# Side-chain substitutions in a nanobody against an Alkalibacillus AMP-binding enzyme domain

Our target was an AMP-binding enzyme C-terminal domain-containing protein from Alkalibacillus. Its site spanned a helix, strands and neighbouring loops, offering a mixture of charges, nonpolar patches and exposed backbone.

Target sequence: MQQNEQLPETYQIESLITDHEQVVDAKVITIPHPEKGELIVAWVIANDSALTKEEIVKYCDRSNDISTPNYVLFTDEFPTTPSGKIQKIRLKEKALELINE

Starting nanobody: EVQVVESGGGLVQPGGSLRLSCAASGFSSSFIVFAIGWYRQAPGNQHERVAIINRKGRTAYPDSVKGRFTISRDNAKNTGYLQMNSLKSEDTAVYYCATILDNRYHLSWRYWGQGTQVTVSS

The two are predicted to dock like this:
């Protein structure tokens, strides 16, 4: 953007996950955790219903400089504002409901 | 302003084929079309994604259309295509194209076309 500085880790994780051959798109968010501060959640649009959390985590582990997601959740689409902006806040809200922790 | 325009809908008999087109325009060169998707909605139902393709050509389909529908894209024209073969009456719906545009700051937007009617009827 302004400089060639390092992007936030969530964007780096998104880019890595989206490089996977069975991934169409990914959005990475964080949610609060009482003991760990924040958990990393990857929302993934996949091209194969057999793609698993473990495969994505293993794929992320091949990059030793980037944290791996604590949770991977699959979806067909991402929510937007009326103007079309993809809403990570909605993805956070849904993750909190599903993770129940 | 961003425009997404579908074409190619119509009336077809069961077992027939249609090819839908989706063209995206009206955005600056600082945006790319990351993904193109097709969705459909029949009366009384929620919309359903029937195909999506990203910029690298990775695709996804639900089981209901897998093997019958094929999505493709022409990155130079910012245009996507949905080839629909072996059409069934349950494929009758309004089909909407959606495009996901990314900017260089990692923000993403999804824009919808107005929809095109596909009717499969004997």
């Amino acid at each position: 953007m302004q400089q060639n500085e390092q992007l936030p880790e969530t964007y780096q994780i998104e880019s890595l996950i989206t490089d996977h051959e069975q991934v169409v798109d990914a959005k990475v968010i964080t949610i609060p955790h009482p003991e760990k501060g924040e958990l990393i959640v990857a929302w993934v649009i996949a091209n194969d219903s057999a793609l698993t959390k473990e495969e994505i985590v293993k794929y992320c582990d091949r990059s030793n400089d980037i944290s791996t997601p604590n949770y991977v959740l699959f979806t067909d689409e991402f929510p937007t504002t009326p103007s079309g902006k993809i809403q990570k806040i909605r993805l956070k809200e849904k993750a909190l409901e599903l993770i129940n922790e | 302003e961003v425009q997404v325009v579908e074409s190619g809908g119509g009336l077809v008999q069961p077992g027939g084929s249609l090819r839908l087109s989706c063209a995206a325009s009206g955005f600056s060169s600082s945006f790319i079309v990351f993904a193109i998707g097709w969705y459909r909605q029949a009366p009384g139902n929620q919309h359903e994604r029937v195909a999506i393709i990203n910029r690298k050509g990775r695709t996804a389909y639900p089981d209901s259309v897998k093997g019958r529908f094929t999505i493709s894209r022409d990155n130079a024209k910012n245009t996507g295509y949905l080839q629909m073969n072996s059409l069934k009456s349950e494929d009758t719906a309004v089909y909407y194209c959606a495009t996901i545009l990314d900017n260089r700051y990692h923000l993403s937007w999804r824009y919808w076309g107005q929809g095109t009617q596909v009717t499969v009827s004997s």

Every structure and outcome here was computed, and none was measured. Numbering runs sequentially along each chain, without an antibody scheme.

At the start, the binder's CDR1 rested on target Thr18 and Asp25, and CDR2 lay around target Asp19 and Val24. CDR3 ran along target Gly84 to Ile86, while the framework reached target Asp76 and Glu77. Each variant was made from the best design so far, which we will call the parent.

## Lys56Gln and Trp109Asn

According to the prediction, this variant bound far worse than the parent. In CDR2, Lys56 had formed a salt bridge with target Asp19, and in CDR3, Trp109 had covered target Gly84 and Lys85. Neutral amides supply neither the charge nor the broad ring, but the variant could not be placed reliably, and the two effects could not be separated.

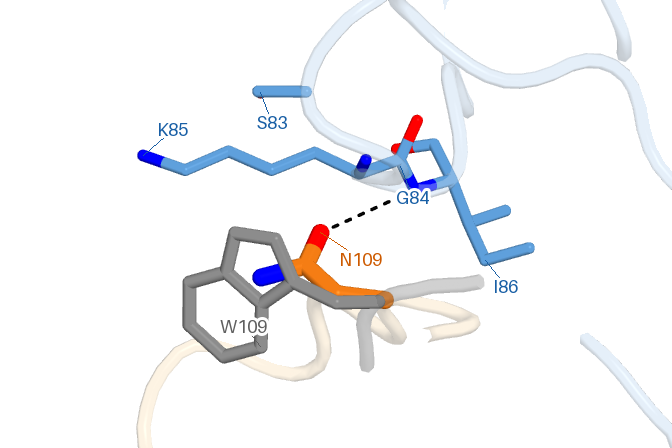
Trp109Asn beside target Gly84 and Lys85, with the old side chain gray, the new one orange and target residues blue. Dashes in these pictures mark polar contacts in a single prediction; the text follows the consensus of the predictions, so the two can differ.

## Lys56His, Trp109Asp and Tyr111Thr

These substitutions seemed to hurt predicted binding severely. The same lysine and tryptophan were replaced, along with Tyr111, which had only grazed target Ser83. A small carboxylate is plausibly a poor substitute for a ring lying on a loop, although no dependable complex emerged to show this.

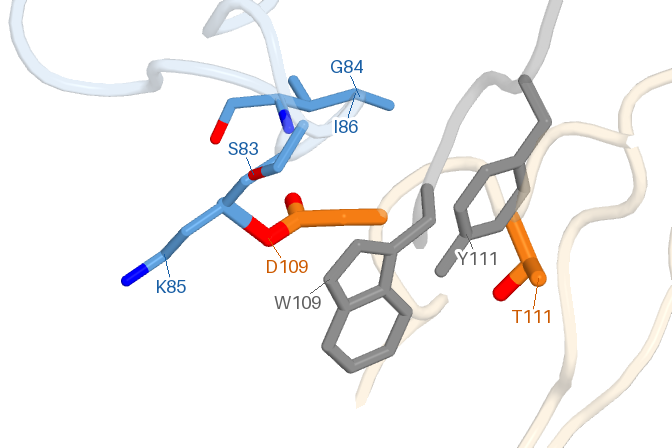
Trp109Asp and Tyr111Thr beside target Ser83 to Ile86.

## Phe34Tyr and Tyr105Gly

The computed effect on binding was strongly negative. Phe34 had sat against target Thr18 and Asp25, whereas Tyr105 in CDR3 had no steady partner. The added hydroxyl may have fitted badly, or glycine may have loosened the loop. With the variant's placement uncertain, both remained guesses.

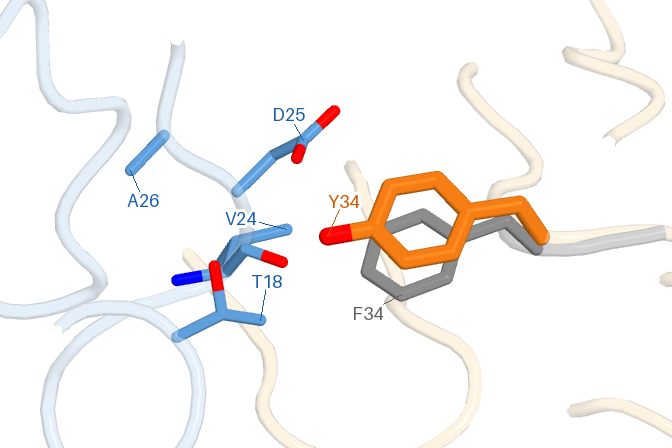
Phe34Tyr laid onto the parent's pose, near target Thr18 and Asp25.

## Arg58Thr and Arg110Val

With this pair, predicted affinity improved. Arg58 in CDR2 had hydrogen-bonded to the backbone of target Asp19 and leaned on Glu21; threonine settled against target Gln22 and Val24 instead. In CDR3, Val110 gave up arginine's salt bridge to target Glu77 and its bond to the Phe78 backbone. It kept the target Thr80 contact and Gly84 backbone bond, and also reached target Ile86.

Closer packing by short, branched side chains may have helped, though either substitution could have masked a cost of the other. This variant became the parent.

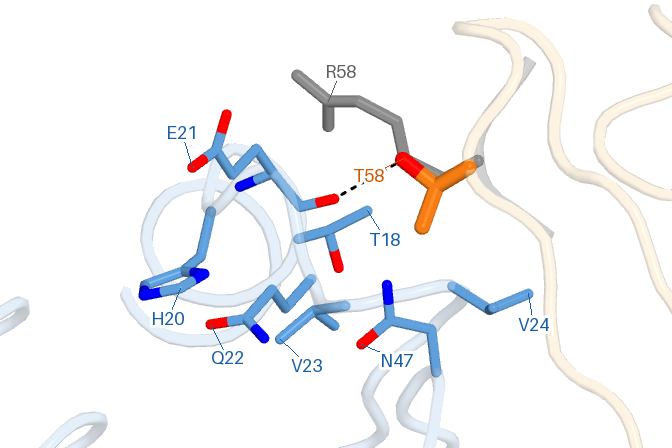
Arg58Thr beside target Glu21, Gln22 and Val24.

## Ile52Val and Lys56Leu

This variant was likely a far poorer binder than the parent, by the prediction. Valine shortened a CDR2 side chain that had rested on target Val24, and leucine could not reproduce lysine's salt bridge and hydrogen bond to target Asp19. No trustworthy pose was available to distinguish these possible costs.

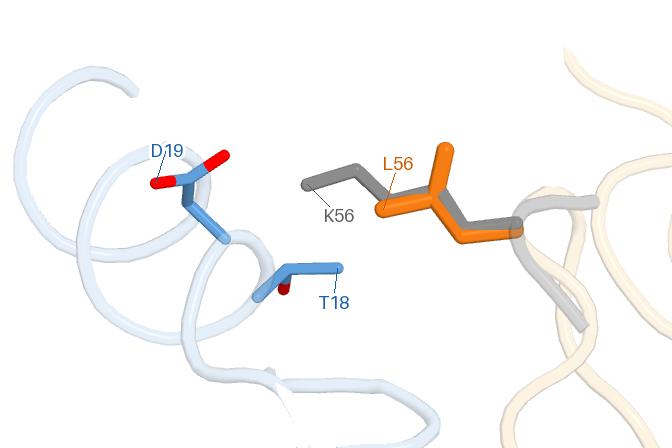
Lys56Leu laid onto the parent's pose, near target Thr18 and Asp19.

## Thr58Trp and Thr59Ser

Against the target, this variant performed far worse than the parent in the modelling. Thr58 had fitted against target Gln22 and Val24, while Thr59 only skimmed target Val24 and Asn47. Tryptophan's bulk was the more obvious suspect, but the complex was too uncertain to confirm crowding.

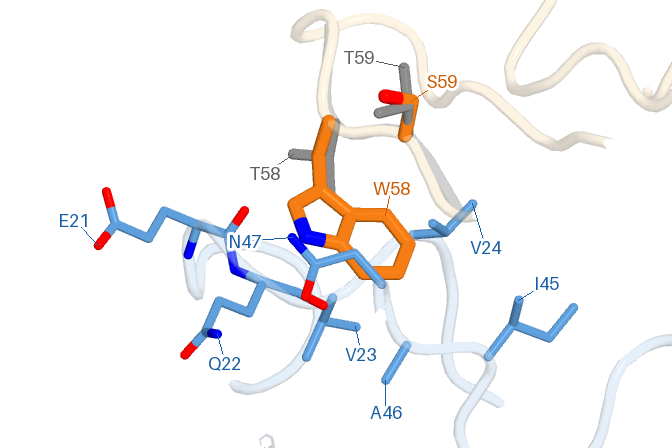
Thr58Trp and Thr59Ser laid onto the parent's pose, near target Gln22, Val24 and Asn47.

## Asp102Arg and Leu107Asp

The prediction had this variant binding far better than the parent. Asp102 in CDR3 had lacked a steady partner, but arginine formed a salt bridge with target Asp25, despite the like charge of target Lys27 nearby. Asp107 only brushed target Lys85, where leucine had packed.

Meanwhile, binder His106 left target Leu7 and gained hydrogen bonds to target Glu14 and Lys27. Reversing a charge near an acidic strand residue offered the likeliest explanation, though it was not tested alone. Both substitutions were carried forward.

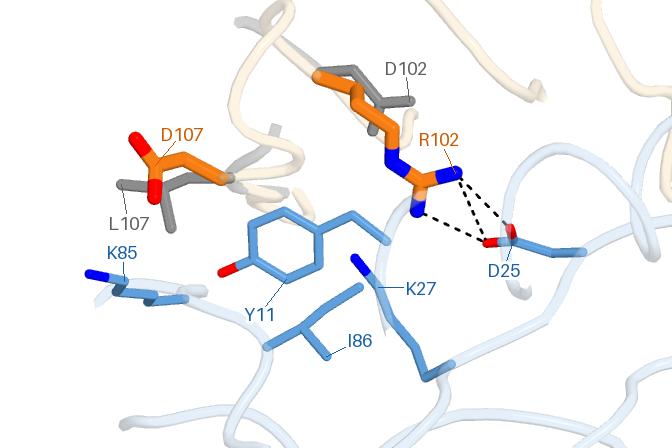
Asp102Arg and Leu107Asp with target Asp25, Lys27 and Lys85.

## Thr58Tyr and Ser108Asp

This pair appeared to do heavy damage to modelled binding. Tyrosine lay on target His20 and Glu21, losing threonine's bond to the Glu21 backbone and its packing on target Gln22, Val24 and Asn47. In CDR3, Asp108 turned serine's hydrogen bond with target Lys27 into a salt bridge, but binder His106 lost its backbone bond to that lysine. A new charge pair, then, did not guarantee a gain.

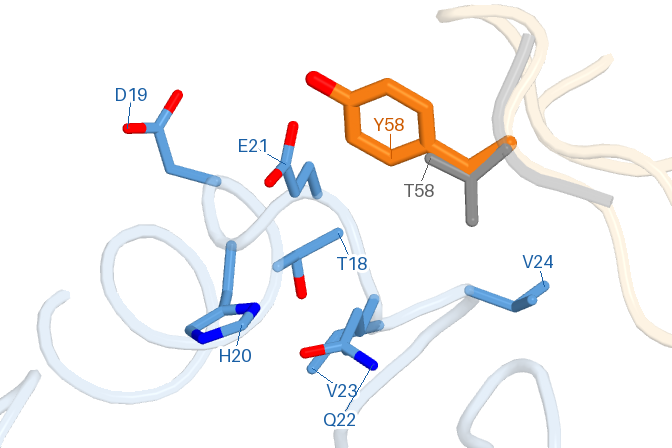
Thr58Tyr beside target His20, Glu21 and Gln22.

## His106Gly and Val110Leu

The predicted effect on binding was roughly neutral. Glycine shed histidine's contacts with Tyr11, Glu14 and Ser15 on the target helix, yet kept the backbone bond to target Lys27. Leu110 held on to target Thr80 and Gly84 but left Ile86, which binder Ile100 now touched. The histidine side chain therefore looked dispensable, unless leucine compensated for it. The parent stayed.

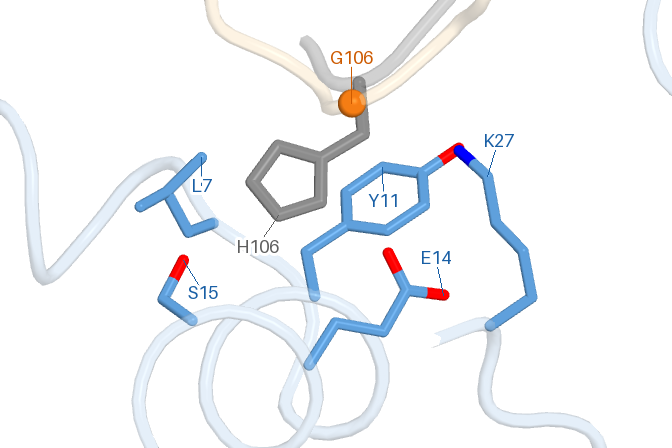
His106Gly with target Tyr11, Glu14, Ser15 and Lys27.

## Thr58Asn, His106Gly and Val110Leu

Here, computed affinity was about maintained. Positions 106 and 110 behaved as in the previous variant, which let us read position 58 separately. Asparagine hydrogen-bonded to the backbone of target His20, Glu21 and Val23, but lost threonine's packing on target Gln22, Val24 and Asn47. Polar groups must give up water to form such bonds, perhaps explaining the even trade. Nothing was carried forward.

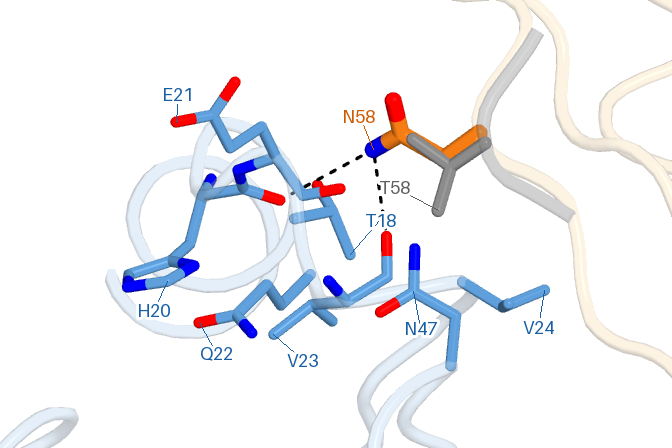
Thr58Asn beside target His20, Glu21 and Val23.

## Thr58Val, His106Gly and Val110Arg

This combination was predicted to be a better binder than the parent. Valine resembles threonine with a methyl in place of the hydroxyl. It lost the bond to the target Glu21 backbone, but packed along target Glu21 through Val24 and against Asn47. Arg110 recovered its salt bridge with target Glu77, Gly106 kept the backbone bond to target Lys27, and binder Tyr105 came to rest on target Leu7.

Since Gly106 had appeared in neutral variants, the nonpolar fit, the restored charge pair or both probably supplied the gain. This became the parent.

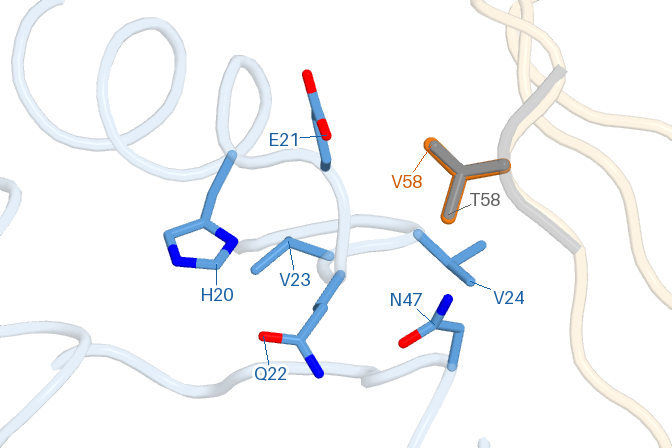
Thr58Val beside target Glu21 to Val24 and Asn47.

## Arg102Gln and Arg110Thr

In the prediction, this variant performed far worse against the target than its parent. The salt bridges to target Asp25 and Glu77 both disappeared. Gln102 scarcely reached target Lys27, Thr110 kept only its backbone bond to target Gly84, and Gly106 lost its bond to target Lys27. CDR3 seemed to depend on at least one of these arginines.

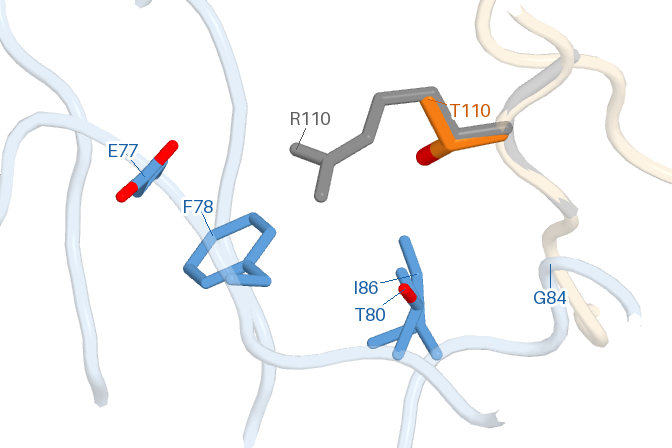
Arg110Thr with target Glu77, Thr80 and Gly84.

## Gly106Ala and Arg110His

According to the modelling, this variant bound far worse than the parent. Alanine kept the backbone bond to target Lys27 and touched target Tyr11, while binder Tyr105 slipped off target Leu7. Histidine packed on target Thr80 and Ile86 but, being shorter and mostly neutral, made no salt bridge to target Glu77. Valine had served here without that bridge, so its loss did not clearly explain so large a drop.

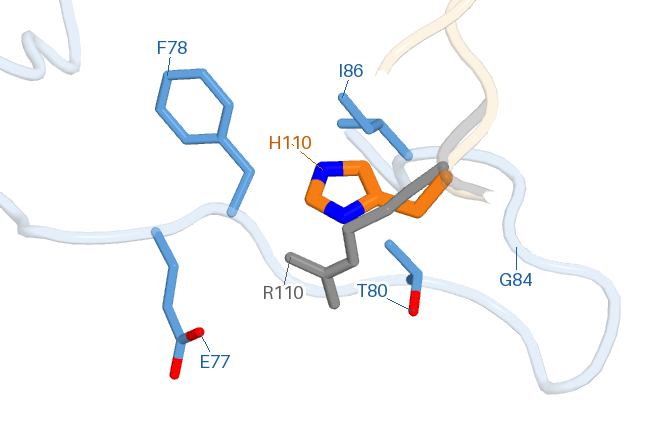
Arg110His with target Glu77, Thr80 and Ile86.

## Phe34Trp and Lys56Ser

This pair seemed about neutral for predicted binding. Tryptophan preserved the packing on target Thr18 and Asp25, and added hydrogen bonds to Asp25 and the target Val24 backbone. Serine lost lysine's hold on target Asp19. A gain may have offset a loss, but in either case Lys56 was replaceable in this setting. The parent was retained.

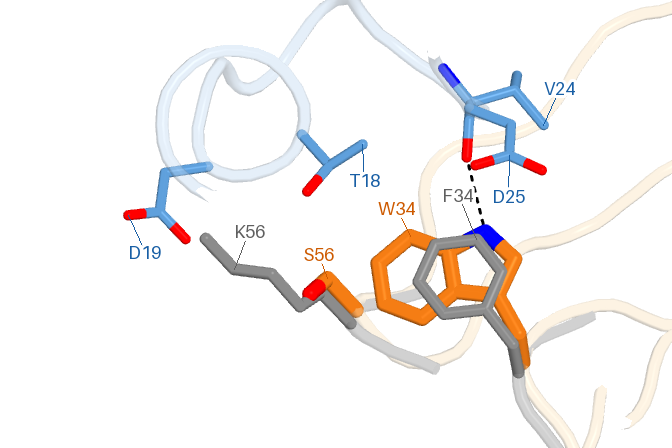
Phe34Trp and Lys56Ser with target Thr18, Asp19, Val24 and Asp25.

## Gly106Glu, Ser108Trp and Trp109Tyr

The net effect on modelled binding was close to neutral. Glu106 touched target Tyr11 and paired with target Lys88. Trp108 lost serine's hydrogen bond to target Lys27, but bonded to target Asp25 and spread over Lys27, Phe78, Thr80 and Ile86. Tyr109 covered target Gly84 and Lys85 as tryptophan had, suggesting that another aromatic ring could serve. The contacts did not explain why a richer interface brought no gain, and the parent stayed.

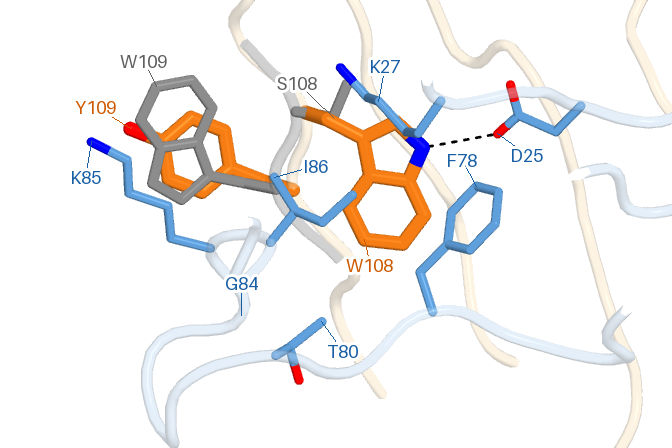
Ser108Trp and Trp109Tyr with target Asp25, Lys27 and Gly84 to Ile86.

## Asn54Ile and Val58Ala

With these CDR2 substitutions, expected affinity worsened sharply. Asn54 had hydrogen-bonded to the backbone of target Val23 and Val24, which an isoleucine side chain cannot do. Alanine gave up valine's broad packing and hardly reached target Glu21. The binder shifted, and its Phe34 came off target Asp25, suggesting that one or both positions had helped to seat it.

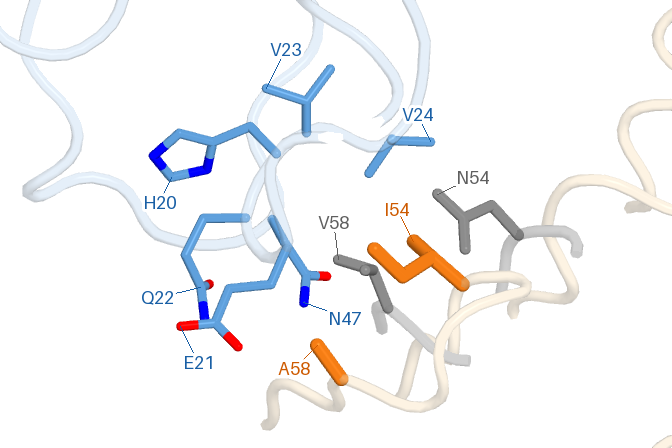
Val58Ala and Asn54Ile beside target His20 to Val24.

## Arg102Asn, Tyr105Ser and Ser108Trp

This variant was computed to be a much poorer binder than the parent. Asn102 lost the salt bridge to target Asp25, and Ser105 lost touch with target Leu7. Trp108 lay on target Lys27 and Ile86, and binder Asp107 gained a salt bridge to target Lys85, without rescuing the variant. Because Trp108 had been tolerated in another combination, the losses at 102 and 105 were the likelier causes.

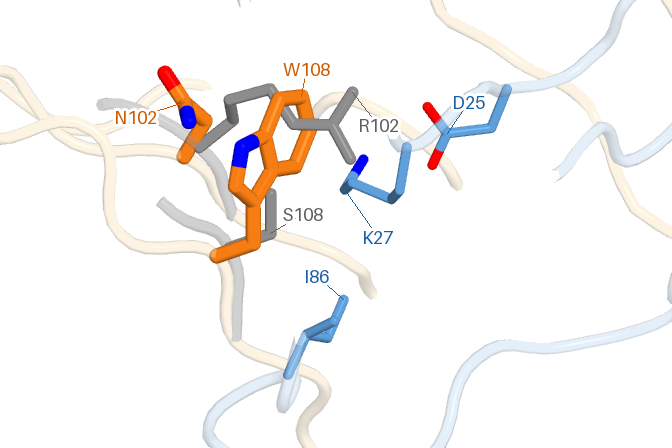
Ser108Trp and Arg102Asn with target Asp25, Lys27 and Ile86.

## Ile52Asp, Val58Lys and Trp109Glu

Against the target, this variant was predicted to perform far worse than the parent. Ile52 and Val58 had both rested on target Val24, and Trp109 on target Gly84 and Lys85. Each substitution put a charge where a largely nonpolar side chain had packed. Burying charges is costly, which may explain the result, although no credible pose was obtained.

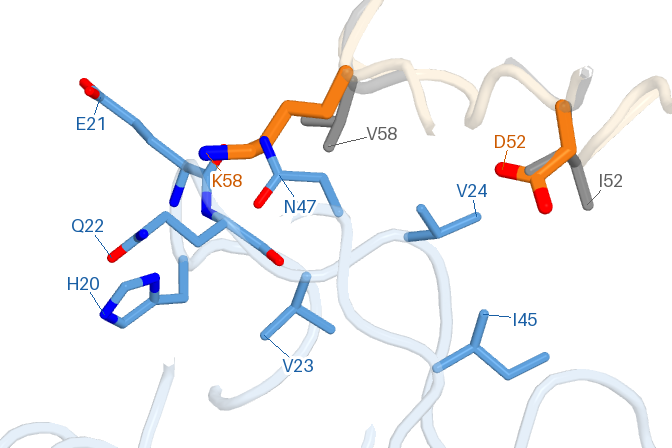
Val58Lys and Ile52Asp laid onto the parent's pose, near target Gln22, Val24 and Asn47.

## The resulting design and the target's preferences

The best design overall came from the Thr58Val, His106Gly and Val110Arg variant, and it was predicted to bind far better than the start. Its net substitutions were Arg58Val, Asp102Arg, His106Gly and Leu107Asp, since position 110 had returned to arginine.

Final nanobody: EVQVVESGGGLVQPGGSLRLSCAASGFSSSFIVFAIGWYRQAPGNQHERVAIINRKGVTAYPDSVKGRFTISRDNAKNTGYLQMNSLKSEDTAVYYCATILRNRYGDSWRYWGQGTQVTVSS

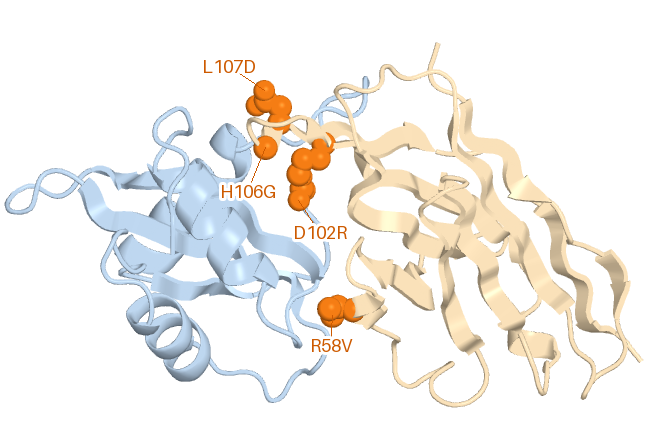
The final complex, with the target pale blue, the binder pale orange and side chains that differ from the start as orange spheres.

So what did this target want? In CDR2, the predictions favored a compact fit around target Val24, with nonpolar Ile52, a small branched valine at 58, and Asn54 bonding to exposed backbone. Next door, they favored Phe34 with Lys56 facing target Asp19, although tryptophan and serine together did about as well.

In CDR3, they favored arginines at 102 and 110, facing target Asp25 and Glu77, and an aromatic ring at 109 over target Gly84 and Lys85. Positions 106, 108 and 110 also bonded through their backbones, to target Lys27, Ile86 and Gly84 respectively, and the first two accepted quite different side chains in some combinations.

The predictions disfavored variants with large aromatics at 58, charges at the packing positions 52 and 109, or neutral amides in place of Arg102. Those substitutions always came with others, so each warning remained an inference. Overall, the predictions favored a close fit and well-placed charges over simply adding contacts.